# Designing a minibinder against RelE

A phenylalanine on one helix of the target offers a broad, nonpolar ring for a binder to lean on. Around it lie histidines, a lysine, a proline and the edge of a strand. The target is the addiction module toxin RelE from Clostridia, and the binder is a 64-residue helical miniprotein. All structures and binding effects here are computed, not measured.

Target sequence: MSYQINFVPEALNDIKKLDHSIHPQIFKGIQKVSQNPVSIYQGGYGKPLGNKDGANLTGLFKIKFRGIGIRVVYSIEEHNGIMNIIIVSVRADNQVYQEAASRRTKHGL

Starting binder: DEEEEVREGLLFLLKIILSQIAQIIRRSRERGEPLTEKERRQIKSNMEIAKEVIKELKELEESQ

The predicted pose of the binder on its target:
């Protein structure tokens, strides 16, 4: 069941700041996950984030692009079939996860 | 060609932004209802980023 992909504005800016040659690879990976972005525990591609380093990350998922060192954090709206891309980063530390939680709250995701 | 890679990346990003705007409009049409306030804000935000991308594309061409 394919979900519609939506990038929050900050995630579009994240991508714009990255090396432009890798944009298609990031999108292709996101597109693949969008075909079934629910939790791997429900049979999907989604790797859930738990609460980490004081941030509430329940309901958020990650995609790792190991070959290019990129991490993507997303949420889903199952009732609407929407996959929301919240952050795209070369980092996978507490600051990135705190920022993802902040962006999620800002956009009601 | 670094310049060509930058242009291709910016064009790809612009395609994503315009696709998102089109999807919002399509969903409104499928509902048979006007755009919601949230949808209008989403379109505005996407348009602002698209304008920045277009400006960067113009600057790239003018540097040639």
């Amino acid at each position: 069941m394919s979900y519609q992909i939506n990038f929050v504005p900050e995630a579009l800016n994240d991508i714009k700041k990255l090396d432009h040659s890798i944009h298609p690879q990031i999108f292709k990976g996101i597109q693949k996950v969008s075909q079934n972005p629910v939790s791997i525990y429900q049979g999907g591609y989604g790797k859930p984030l738990g609460n980490k380093d004081g941030a509430n990350l329940t309901g958020l998922f990650k995609i790792k692009f190991r070959g290019i060192g990129i991490r993507v954090v997303y949420s889903i709206e199952e009732h609407n079939g929407i996959m929301n891309i919240i952050i795209v980063s070369v980092r996978a530390d507490n600051q990135v996860y705190q920022e993802a939680a902040s962006r999620r709250t800002k956009h009601g995701l | 060609d670094e310049e060509e890679e930058v242009r291709e990346g910016l064009l790809f990003l612009l395609k994503i932004i315009l696709s998102q705007i089109a999807q919002i409009i399509r969903r409104s049409r499928e509902r048979g209802e006007p755009l919601t306030e949230k949808e209008r804000r989403q379109i505005k935000s996407n348009m602002e980023i698209a304008k920045e991308v277009i400006k960067e594309l113009k600057e790239l061409e003018e540097s040639q």

Initially, the binder's first helix runs from the target's H20 and H23, past that phenylalanine, F27, to the strand carrying Q4 and F7. Its second helix meets the target's P9, L12 and K16. Each variant is built on the best design so far, and its mutations are kept only if predicted binding improves.

## L13Y+I49V

When L13Y+I49V is introduced into the starting design, predicted binding is greatly weakened. Binder L13 originally rests against the target's K16, and binder I49 against its P9 and L12. The variant cannot be placed reliably. Tyrosine may crowd the interface while valine leaves a gap, but their effects cannot be separated.

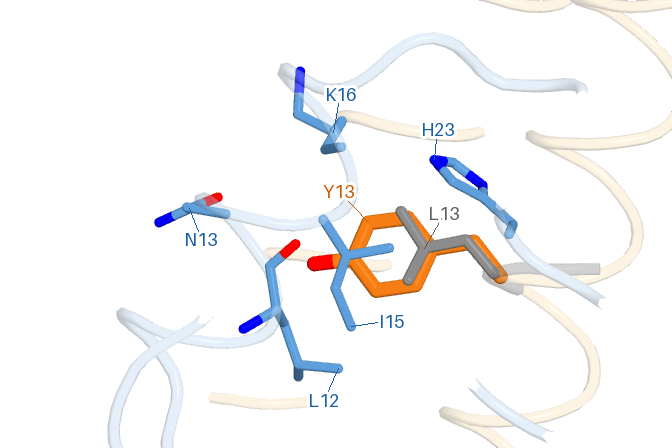
L13Y overlaid on the earlier pose near target L12, K16 and H23, with the old side chain gray, the new one orange and target residues blue. Each close-up shows one of several predicted models, with close polar atoms joined by dashes; the text goes by what most predictions agree on, which may be fewer bonds.

## I16P+R27I

The I16P+R27I variant's affinity is estimated to be lower than that of the best design so far, and its pose is uncertain. Binder I16 lies against the target's F7 and F27, while binder R27 hydrogen-bonds to the target's Q4. Proline tends to disrupt helices, and isoleucine cannot make that bond, so either could contribute.

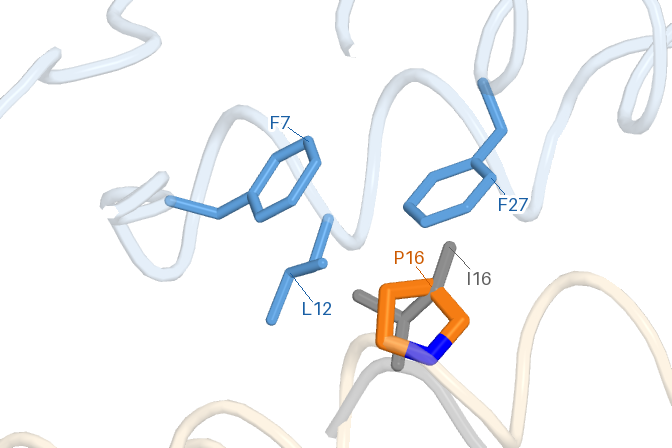
I16P beside target F7, L12 and F27.

## E56Q

In silico, the E56Q variant's affinity declines. Binder E56 forms a salt bridge with the target's K16, and glutamine keeps the shape while removing the charge. No dependable pose emerges, but the result suggests that a negative charge near this lysine helps.

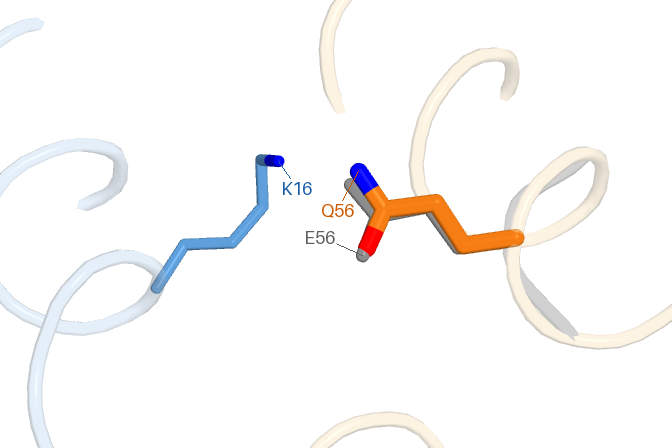
E56Q overlaid on the earlier pose near target K16.

## E5L

According to the prediction, E5L binds about as well as the best design so far. Binder E5 only grazes the target's H20 and S21, whereas leucine settles against S21. A small polar residue at the rim probably offers leucine little to bury, and E5 stays.

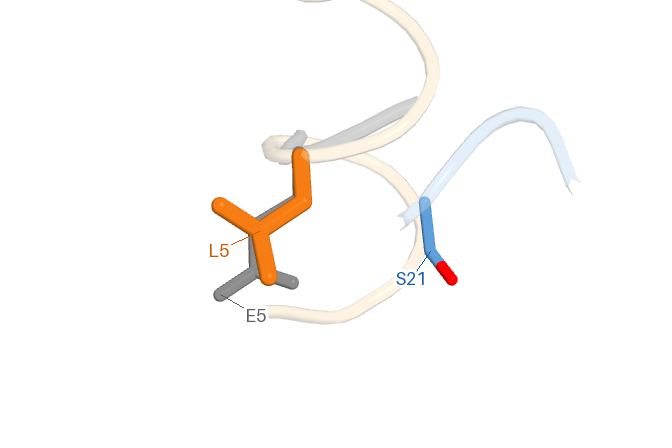
E5L near target S21, with the earlier binder overlaid on the new pose.

## L10H

Binding-wise, L10H is predicted to be impaired. Binder L10 supplies a nonpolar surface for the ring of the target's H20. The more polar histidine may serve this purpose less well, although the modelled complex is too uncertain to show how.

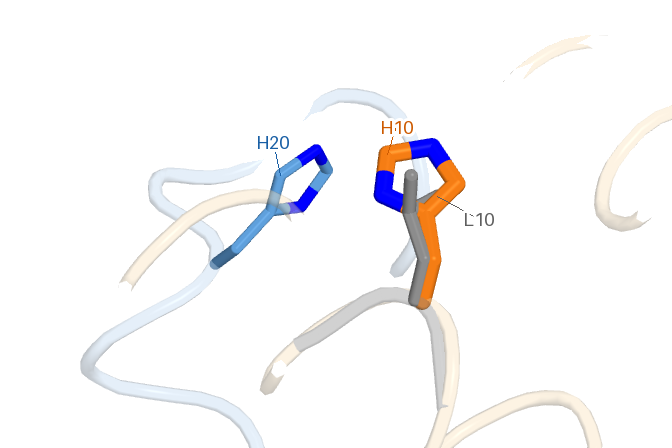
L10H overlaid on the earlier pose near target H20.

## R27N

Relative to the best design so far, R27N is expected to bind about the same. The shorter asparagine hardly reaches the target's Q4, so binder R27's hydrogen bond disappears. That bond seems dispensable, which casts suspicion on the proline in I16P+R27I. R27 remains.

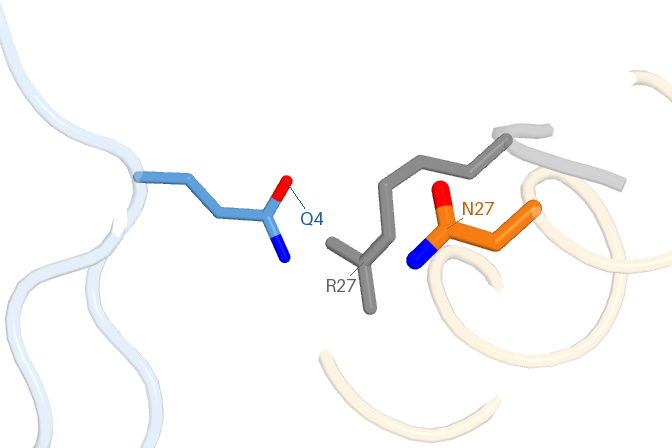
R27N beside target Q4.

## I16F

When I16F is introduced, modelled binding is weakened and the binder's placement becomes doubtful. Binder I16 touches the target's F7 and F27, so another aromatic ring might seem a natural partner. The space may simply be too tight for one.

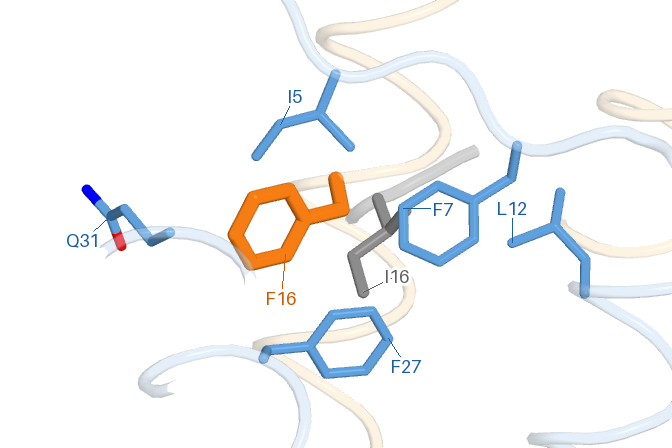
I16F among target I5, F7, L12, F27 and Q31.

## Q20L+K38L

The affinity of Q20L+K38L is estimated to be far lower than that of the best design so far, with no trustworthy pose. Binder Q20 lies against the target's F7 and hydrogen-bonds to its backbone, while binder K38 only brushes the target's H107. Losing the hydrogen bond is a plausible cause, though this pair cannot establish it.

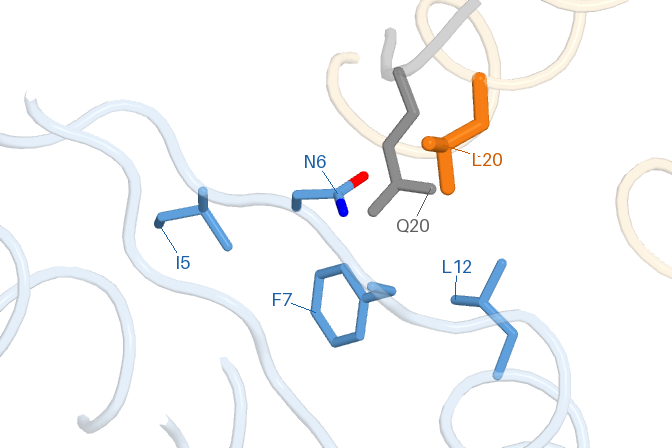
Q20L beside target I5, N6, F7 and L12.

## V6I+I16A

In silico, affinity falls with V6I+I16A. The mutations enlarge the binder side chain touching the target's H20 and shrink the one touching its F7 and F27. Alanine may leave space unfilled in this design, but without a reliable pose that is conjecture.

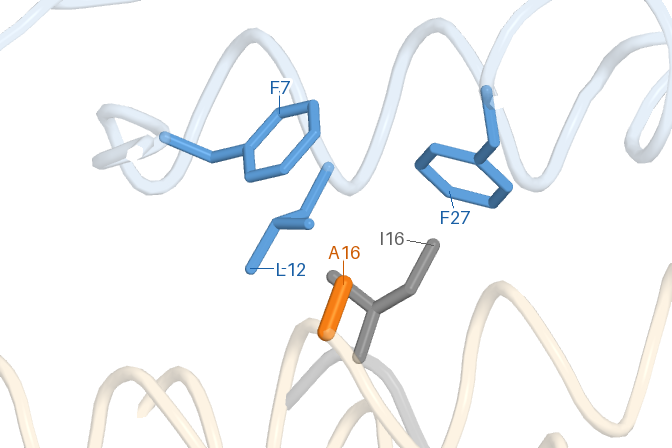
I16A beside target F7, L12 and F27.

## Q20M

According to the prediction, Q20M binds worse than the best design so far, and its position on the target is unresolved. Methionine is roughly glutamine's size but lacks its amide. This points to binder Q20's hydrogen bond with the target's F7 backbone as worth keeping.

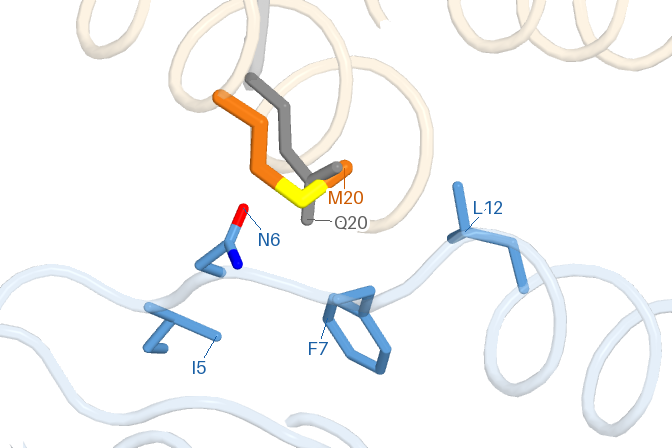
Q20M beside target I5, N6, F7 and L12.

## L13V

For L13V, computed binding is severely impaired. Binder L13 rests against the target's K16, whose side chain is largely hydrocarbon. Valine has less reach and suits helices less well, which could explain the result, though no credible pose is available to check.

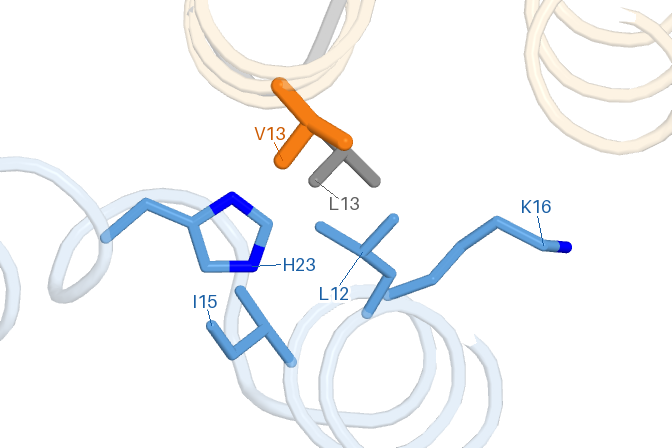
L13V overlaid on the earlier pose near target L12, I15, K16 and H23.

## N46F

Relative to the best design so far, N46F is predicted to bind better. Binder N46 scarcely meets the target's L12, but phenylalanine covers its V8, P9 and L12. Burying this nonpolar patch is the likely benefit.

Elsewhere, binder L13 gains contact with the target's H23, binder Q23 hydrogen-bonds to the target's I5 backbone, and binder I49 leaves the target's L12. N46F is carried forward.

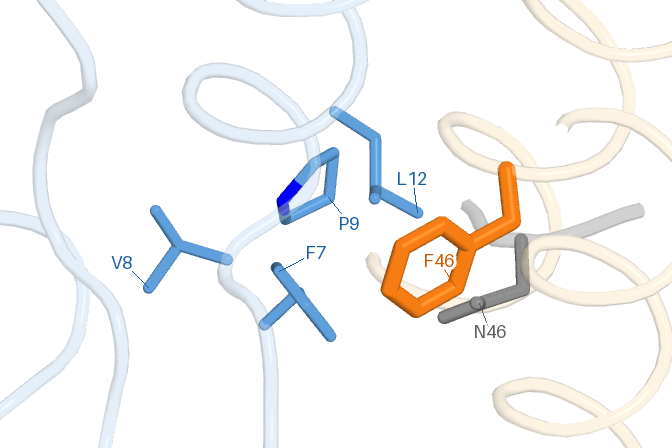
N46F beside target F7, V8, P9 and L12.

## V6I

When V6I is introduced into the design carrying F46, predicted binding is essentially unchanged. Both side chains touch the target's H20, and the extra carbon appears to add little. V6 stays. This hints that alanine was the problem in V6I+I16A, although the background has since changed.

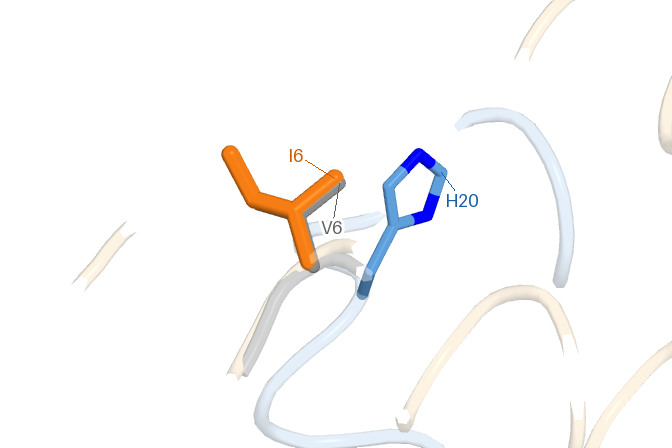
V6I beside target H20.

## F12V

The F12V variant's affinity is estimated to be much higher than that of the best design so far. Binder F12 contacts the target's P24 and F27, whereas valine touches only F27. The contacts alone do not explain the gain, but a smaller side chain may let the helix sit more comfortably. F12V joins N46F.

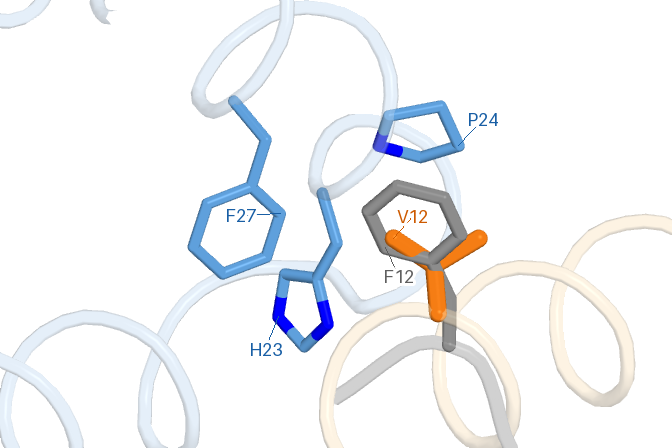
F12V beside target H23, P24 and F27.

## I16A+K38Y

In silico, I16A+K38Y improves affinity, and both mutations are kept. Binder I16, by now touching the target's F7, L12 and F27, becomes an alanine that reaches only F27. Binder K38 has come to lie against the target's H107 and hydrogen-bond to its backbone, and tyrosine likewise touches and hydrogen-bonds to H107.

Binder L13 also picks up the target's L12, and binder Q42 the target's P9. Binder Q20 trades a hydrogen bond to the target's I5 backbone for one to N6. Neither mutation can take sole credit, and alanine's earlier showing suggests that its effect depends on the surrounding residues.

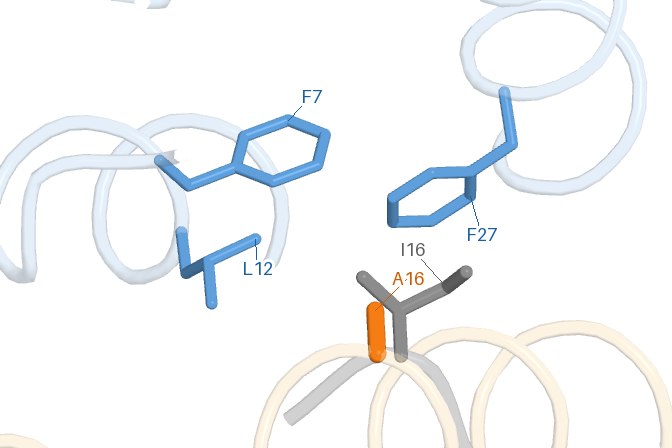
I16A beside target F7, L12 and F27.

## Q20L

According to the prediction, Q20L binds worse than the best design so far. Leucine lies against the target's N6, F7 and L12, but cannot make glutamine's hydrogen bonds to N6 and the F7 backbone. Binder L13 and I17 also lose the target's L12, and binder F46 loses its V8.

Contact between binder Q23 and target Q4, and a restored salt bridge from binder E56 to target K16, do not compensate. As with methionine, the missing amide is the likely cause.

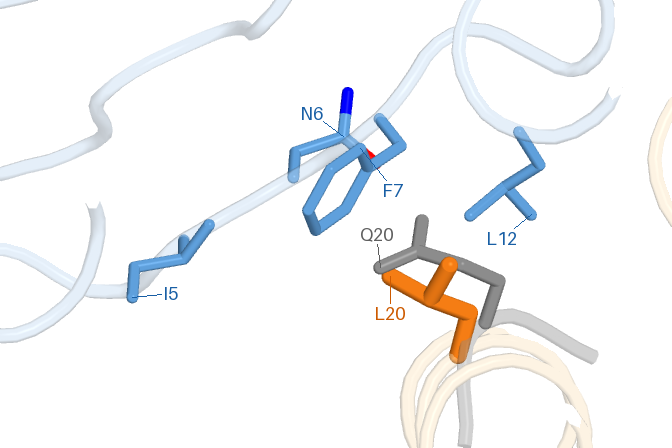
Q20L beside target I5, N6, F7 and L12.

## Q42Y+I49Y

Predicted binding is badly impaired by Q42Y+I49Y, and no convincing pose is found. Binder Q42 touches the target's P9, while binder I49 now spans its P9, N13 and K16. Tyrosines on either side of binder F46 may overcrowd this face, though either could be responsible.

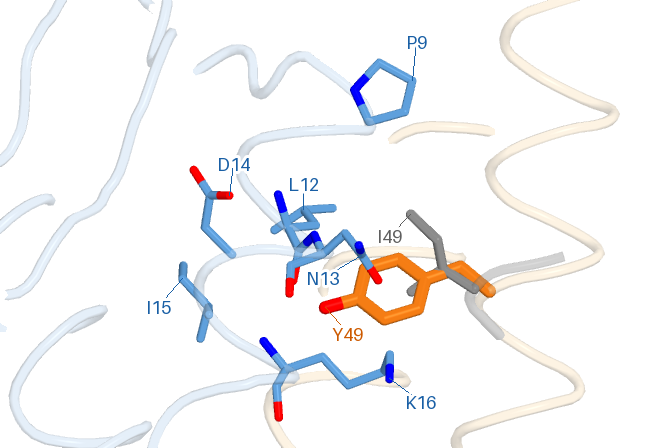
I49Y overlaid on the earlier pose near target P9, L12, N13 and K16.

## G9S+Y38Q

Relative to the best design so far, G9S+Y38Q is expected to bind worse. Binder G9 hydrogen-bonds through its backbone to the target's H23. Serine instead bonds to the target's H20 backbone and touches H20 and H23. Glutamine gives up binder Y38's hydrogen bond and nearly all its contact with the target's H107, and binder L13 loses the target's L12 and H23. Serine may nudge the helix outward, but the lost tyrosine could matter as much.

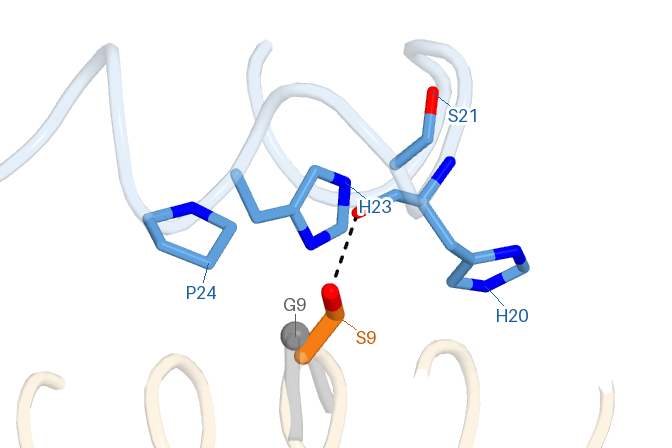
G9S beside target H20, S21, H23 and P24.

## What this target wants

The best design overall carries F12V+I16A+K38Y+N46F. It has a confidently modelled interface and is predicted to bind far better than the start.

Final binder: DEEEEVREGLLVLLKAILSQIAQIIRRSRERGEPLTEYERRQIKSFMEIAKEVIKELKELEESQ

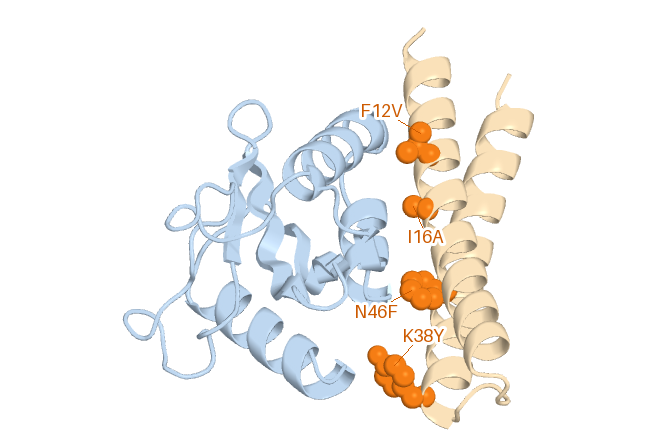
The final complex, with the target pale blue, the binder pale orange and the side chains that differ from the start as orange spheres.

The predictions favor small nonpolar side chains facing the target's F27: valine at binder position 12 and, in the company of V12, Y38 and F46, alanine at 16. They favor a large ring at binder position 46, over the target's V8, P9 and L12. They also favor retaining binder L13, which ends up against the target's L12, K16, H23 and F27, and binder L10 against the target's H20.

Among polar contacts, the clearest preference is glutamine at binder position 20, hydrogen-bonding to the target's strand. An acidic residue near the target's K16 also appears useful, with binder E52 forming that salt bridge in the final model while E56 bonds to the target's H20. Binder G9 and Y38 are reasonable to keep, though neither was tested alone. Binder positions 5, 6 and 27 tolerate the single mutations tried.

The predictions argue against nonpolar replacements for binder Q20, valine at 13, histidine at 10, phenylalanine and probably proline at 16, and paired tyrosines at 42 and 49.